Side-chain changes in an antibody against a cytochrome c oxidase subunit

The target is a cytochrome c oxidase subunit from Ditrysia: MPEMIKSPADIKTAPFDPRFPNQNQTRYCYSSYLDFHRCQKVRGEKYEPCYYFQRCFKSLCPNEWVEKWDSQRAEGTFAGRI

The starting antibody Fv, with heavy (HC) and light (LC) chains each numbered sequentially, is: VH: EVQLVESGGGLVQPGGSLRLSCAASGFTFSKYFMNWVRQAPGKGLEWVANIFLYPRLTYYVDSVRGRFTISRDNAKNSLYLQMNSLRAEDTAVYYCARQDLYPGENPDDPDFYWGQGTLVTVSS VL: DIQMTQSPSTLSASVGDRVTITCRASQSIDDFLAWYQQKPRKAPKLLIYKASNLQSGVPSRFSGSGSGTEFTLTISSLQPDDFATYYCQQDGLPTLTFGGGTKVEIK

Computed backbone of the complex, before any changes:
């Protein structure tokens, strides 16, 4: 059976970002989510550096928030600017 | 105004080491990918390395991999290139360059902005 | 890595001439190509981004075209300030690549 996660290195904790001090993890989460989708829109889905933002928001955001935002984007009701 | 100021170039013997610095000002440094690009005397441009946002996702040209290390300190608005095991072929002007993740979004802001360069000479 | 082949390597022209420089990529880079102008002892200057978009402050006699693997830079009427070396550069991959350069000289 192929592994669902290829290695522990595929799941990484978001690094420190001086725009988001320790107390602003919700903003870092949301900003990373926005940047991932914006990066893909501008650079395409195959542009490897966009996935840096994906690792960030997957590390920072509760799964429920990401699922909700993904649904909102699919429905055209997502409020964030991408 | 956007400024990139390179320093740390000089004369060094083969096998030696140098550390280049690039001081950035006039923009939010942590929002940009940073590059080193070099140009040997009388030759064309050669990209050397880049570093993306923290945690410093990095890429290198094959000829410098294992010898050069790109790094950044976002608190100091500074980019670095540690150059070890230097060879005569590394002789060049080294440019620091800012790269925008989102090209073309701000037509008045260059997608790729260059410093003025610092000369590295590797000679016995 | 993507190889960028630029031609010609040297070009002689007179003021007023139409100049065309070609750049070819070893694999598709969509429209992720930039053109730079460089004068002696100076840093390169961005002319064209995303294959065909003129950078602000660059004269309209410069234009770019192409996508995929074949790209051109055109100077519609060469001016004295345009004698310089021109480079193409791909940024479709995280590892960047420059063409070999085209020196435009006065005839």
């Amino acid at each position: 059976m192929p592994e669902m996660i290829k290695s522990p290195a595929d799941i990484k904790t978001a690094p420190f970002d001086p725009r988001f001090p320790n107390q602003n993890q919700t903003r870092y989460c949301y900003s990373s989510y926005l940047d991932f989708h914006r990066c893909q829109k501008v650079r395409g889905e195959k542009y490897e550096p966009c996935y840096y933002f994906q690792r960030c928001f997957k590390s920072l955001c509760p799964n429920e928030w990401v699922e909700k935002w993904d649904s909102q984007r699919a429905e055209g009701t997502f409020a964030g600017r991408i | 105004e956007v400024q990139l100021v390179e320093s740390g170039g000089g004369l060094v013997q083969p096998g030696g080491s140098l550390r280049l610095s690039c001081a950035a000002s006039g923009f939010t440094f942590s929002k940009y990918f940073m590059n080193w690009v070099r140009q040997a005397p009388g030759k064309g441009l050669e990209w050397v390395a880049n570093i993306f946002l923290y945690p410093r996702l990095t890429y290198y040209v094959d000829s410098v991999r294992g010898r050069f290390t790109i790094s950044r300190d976002n608190a100091k608005n500074s980019l670095y290139l540690q150059m070890n095991s230097l060879r005569a072929e590394d002789t060049a002007v080294y440019y620091c360059a800012r790269q925008d993740l989102y090209p073309g979004e701000n037509p008045d802001d260059p997608d790729f902005y260059w410093g003025q360069g610092t000369l590295v000479t590797v000679s016995s | 890595d993507i190889q960028m082949t630029q031609s010609p390597s040297t070009l002689s022209a007179s003021v007023g001439d139409r100049v065309t420089i070609t750049c070819r990529a070893s694999q598709s880079i969509d429209d992720f190509l930039a053109w730079y102008q460089q004068k002696p002892r100076k840093a390169p200057k961005l002319l064209i981004y995303k294959a065909s978009n003129l950078q602000s402050g660059v004269p309209s006699r410069f234009s770019g075209s192409g996508s995929g693997t074949e790209f051109t830079l055109t100077i519609s009427s060469l001016q004295p300030d345009d004698f310089a070396t021109y480079y193409c550069q791909q940024d479709g991959l995280p590892t960047l690549t420059f063409g070999g350069g085209t020196k435009v000289e006065i005839k």

All structures and effects on binding reported here come from computation, not experiment.

The first variant changes F to Y at HC position 33, in CDR-H1, and ranks far worse than the starting design. F33 only grazes target Y47 and P49, and with tyrosine the model cannot place the antibody reliably. The added hydroxyl may lack room or a polar partner.

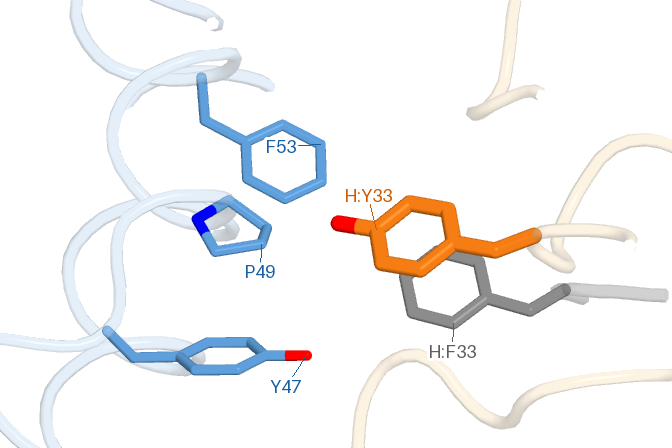
F to Y at HC position 33 near target Y47, P49 and F53, with the old side chain gray, the new one orange and target residues blue. Throughout, dashed lines are the polar contacts of just the one model drawn; a bond that most other predictions lack is treated as absent in the text.

Changing L to I at HC position 53, in CDR-H2, leaves the ranking about level. Both isomers rest against target F53, which appears to accept either hydrophobic shape. HC L57 gains contact with target I5, but the starting design is kept.

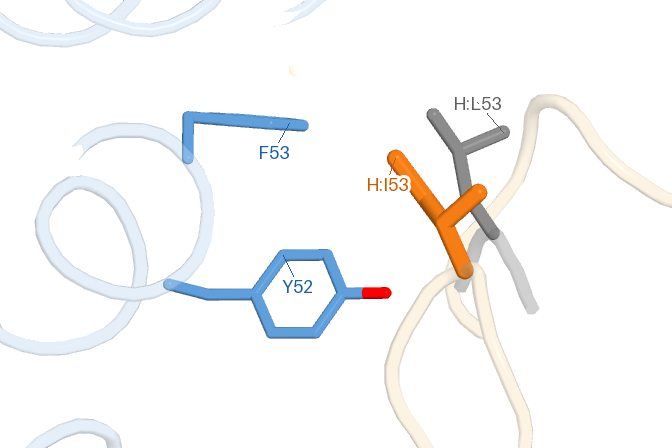
L to I at HC position 53, with target Y52 and F53.

With F to V at HC position 33, the modelled interaction gets stronger, giving a new best design so far. Valine makes no lasting target contact, but HC Y54 now meets target R19, and HC L57 meets target Y52. A smaller side chain may let CDR-H2 settle, and crowding would also fit the tyrosine result.

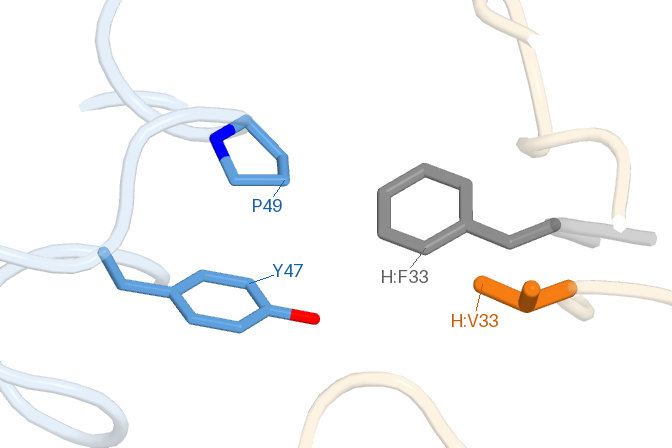
F to V at HC position 33, with target Y47 and P49.

The predicted effect of R to G at HC position 56 is roughly neutral, and arginine stays. Its hydrogen bond to the backbone of target F16 disappears, while glycine only brushes target E3, I5 and Y52. That bond seems to contribute little.

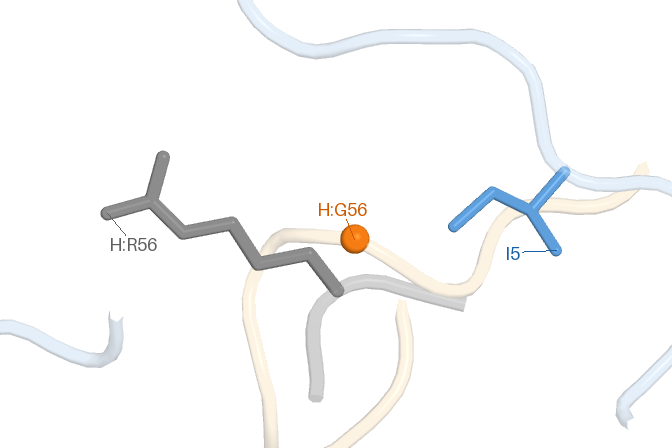
R to G at HC position 56, with the old binder laid onto the new pose and target I5 drawn.

Changing Y to L at HC position 102, in CDR-H3, is expected to hurt greatly. Tyrosine hydrogen-bonds to the side chain and backbone of target D35 and lies against target R38, C39 and V42. Leucine yields no dependable pose, probably because it supplies neither the hydroxyl nor the broad ring.

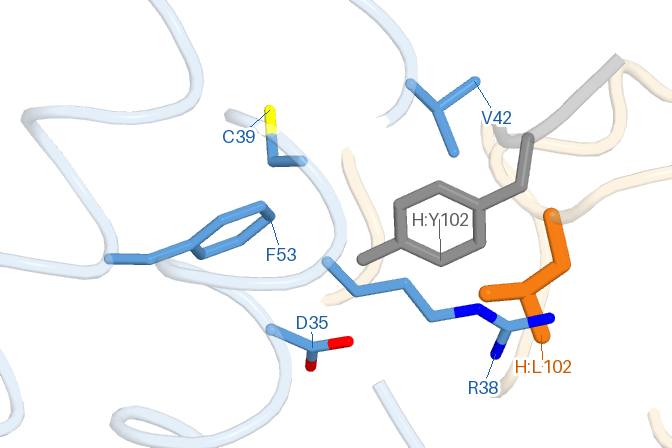
Y to L at HC position 102, with the variant laid onto the earlier pose beside target D35, R38, C39 and V42.

A variant with Y to F at HC position 54 ranks much like the best design so far and is not adopted. The ring trades contacts with target D17 and R19 for one with target C56. In this design the hydroxyl appears dispensable.

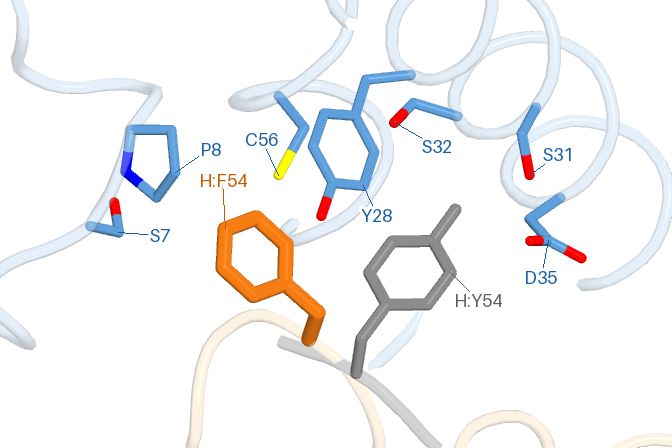
Y to F at HC position 54, with target residues including S31, S32, D35 and C56.

After L to P at HC position 101, the antibody is less likely to bind, by the model. Leucine contacts target Y47 and F53, and its backbone hydrogen-bonds to target R43. Proline merely skims target S31 and L34 in a shifted pose, and HC Y102 loses target C39. The short, rigid residue may both underfill the site and distort CDR-H3.

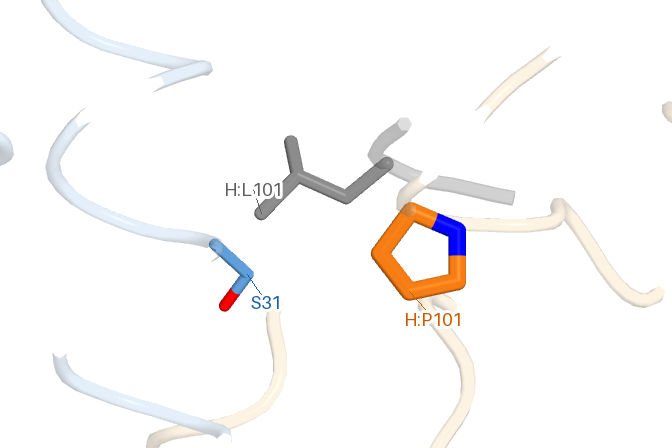
P in place of L at HC position 101, with the old binder laid onto the new pose and target S31 drawn.

Y to A at HC position 59 has a strongly negative predicted effect. Tyrosine sits against target P49, and alanine leaves the placement of the antibody uncertain. Aromatic rings pair well with proline, and a methyl group probably cannot replace that surface.

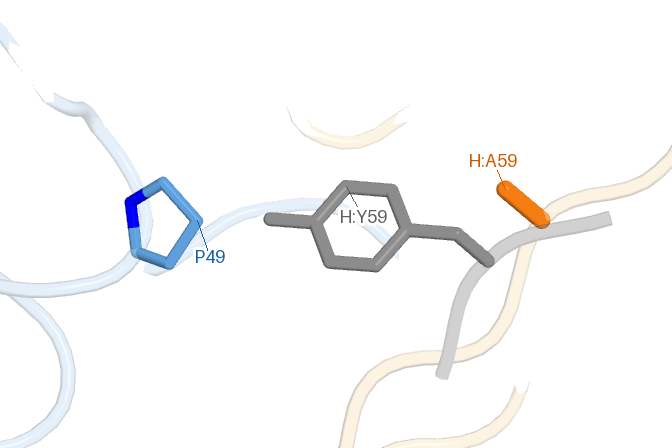
Y to A at HC position 59, with target P49.

For E to T at HC position 105, the modelled interaction is essentially unchanged, so glutamate remains. Its salt bridge with target R38 gives way to a hydrogen bond to the same arginine and contact with target V42. Together these seem to make up for the lost charge.

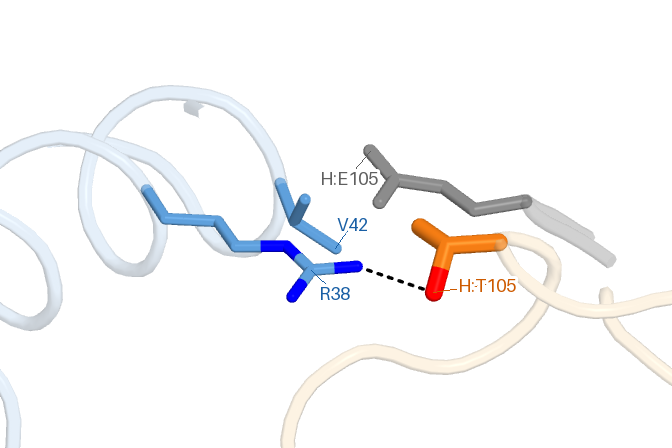
E to T at HC position 105, with target R38 and V42.

The variant with L to Y at HC position 57 ranks worse. Leucine lies against target P49 and Y52. Tyrosine keeps P49 but exchanges Y52 for target I5, while HC Y54 loses target R19. The larger ring may fit poorly here and displace its neighbours.

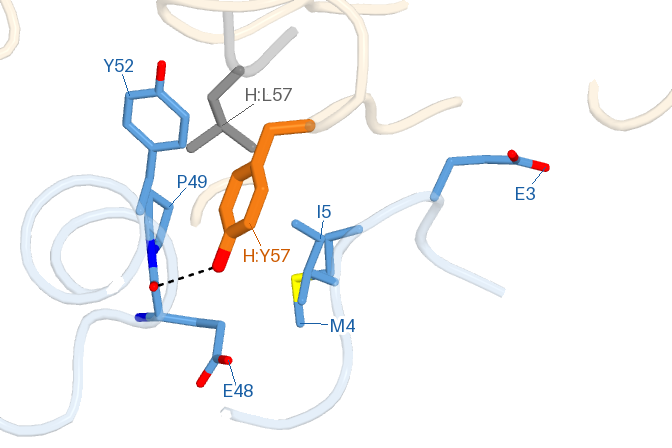
L to Y at HC position 57, with target residues including I5, P49 and Y52.

Changing L to P at HC position 57 is expected to help, and this variant becomes the best design so far. Proline keeps the contact with target Y52, though not P49, and HC Y54 moves from target D17 to C56. A compact residue that stiffens the loop and still meets Y52 may suit this spot better than a bulky one.

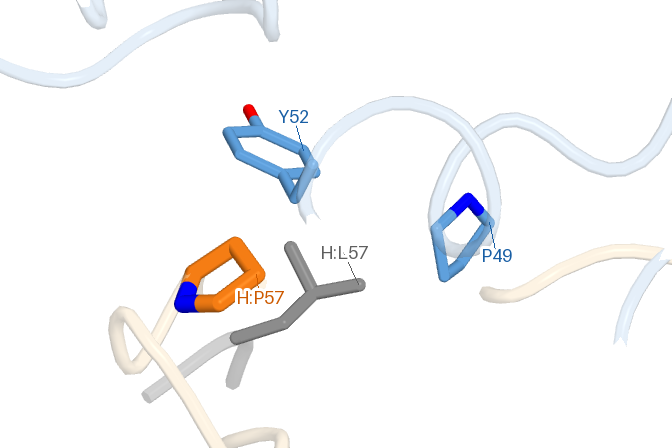
L to P at HC position 57, with target P49 and Y52.

With F replacing L at HC position 101, the antibody ranks far worse. Leucine's contacts with target R43, Y47 and F53 give way to no credible pose. Taken with the proline result, this suggests a site sensitive to shape, where hydrophobicity alone is insufficient.

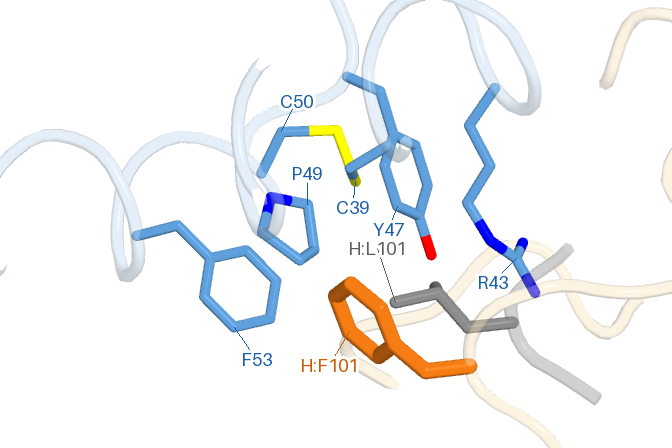
L to F at HC position 101, with target residues including R43, Y47 and F53.

P to I at LC position 94, in CDR-L3, makes the modelled interaction much weaker. Proline touches target Y47 and P49, whereas isoleucine retains only P49. HC Y54 also loses contact with target D35, and HC Y59 its hydrogen bond to target E48. Proline may hold a loop shape on which the wider interface depends.

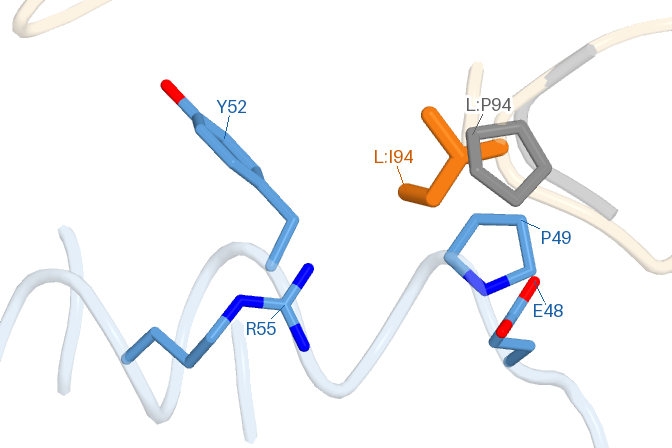
P to I at LC position 94, with the old binder laid onto the new pose beside target E48, P49, Y52 and R55.

The predicted effect of P to G at HC position 55 is positive, and the change is carried forward. Proline contacts target I11, P15, Y52 and C56, while glycine has no persistent partner. HC L53 gains target F53, and HC Y54 gains target Y52 but loses contacts with Y28 and D35. HC Y59 loses its bond to target E48. The contacts do not readily explain the improvement, though a more flexible turn may seat the neighbouring residues better.

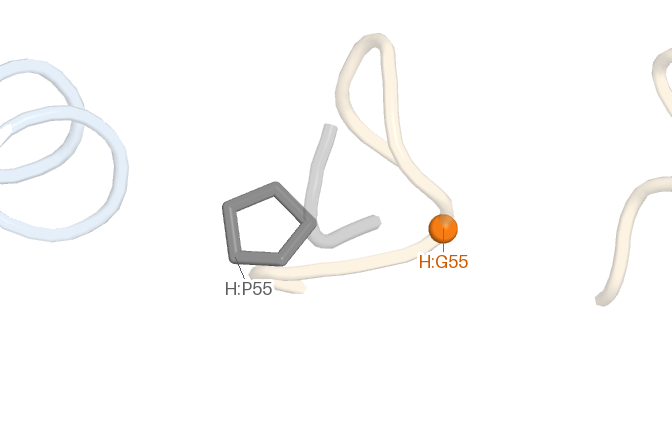
P to G at HC position 55, with the old binder laid onto the new pose and no target residue close enough to draw.

Changing P to R at HC position 103 leaves the antibody far less likely to bind, by the model. Proline only lightly touches target V42 and R43. Arginine ends up in a different pose, against the like-charged target R81. Lost loop rigidity, or repulsion from target R43 in the earlier pose, could be responsible.

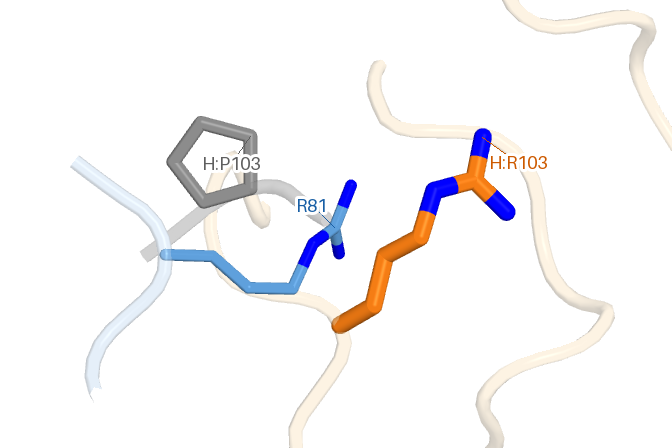
P to R at HC position 103, with the old binder laid onto the new pose and target R81 drawn.

The best design overall combines F to V at HC position 33, P to G at HC position 55 and L to P at HC position 57. It ranks far better than the start, with a confidently predicted interface.

Its sequence is: VH: EVQLVESGGGLVQPGGSLRLSCAASGFTFSKYVMNWVRQAPGKGLEWVANIFLYGRPTYYVDSVRGRFTISRDNAKNSLYLQMNSLRAEDTAVYYCARQDLYPGENPDDPDFYWGQGTLVTVSS VL: DIQMTQSPSTLSASVGDRVTITCRASQSIDDFLAWYQQKPRKAPKLLIYKASNLQSGVPSRFSGSGSGTEFTLTISSLQPDDFATYYCQQDGLPTLTFGGGTKVEIK

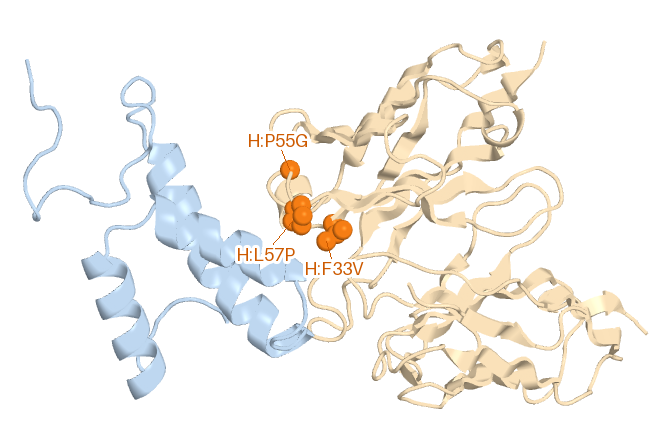
The final complex, with the target pale blue, the binder pale orange and side chains that differ from the start as orange spheres.

Against this mostly helical site, the predictions favor close-fitting nonpolar side chains over target Y47, P49, Y52 and F53. These are leucine at HC 101, leucine or isoleucine at HC 53, tyrosine at HC 59, and proline at HC 57 and LC 94, alongside the untested HC F52. HC 54 accepts either ring tried, and in the final model its tyrosine hydrogen-bonds to target D35 and the backbone of S31 and S32.

On the polar side, the predictions favor tyrosine at HC 102 for target D35, and glutamate or threonine at HC 105 for target R38. Target R43 is held by the HC L101 backbone, LC F32 and a salt bridge from LC D91, although neither LC residue is varied. Small residues are favored at HC 33 and 55, even without direct contact. The changes to avoid, by the model, are tyrosine at HC 33 or 57, proline or phenylalanine at HC 101, arginine at HC 103, and loss of the rings at HC 59, HC 102 or LC 94.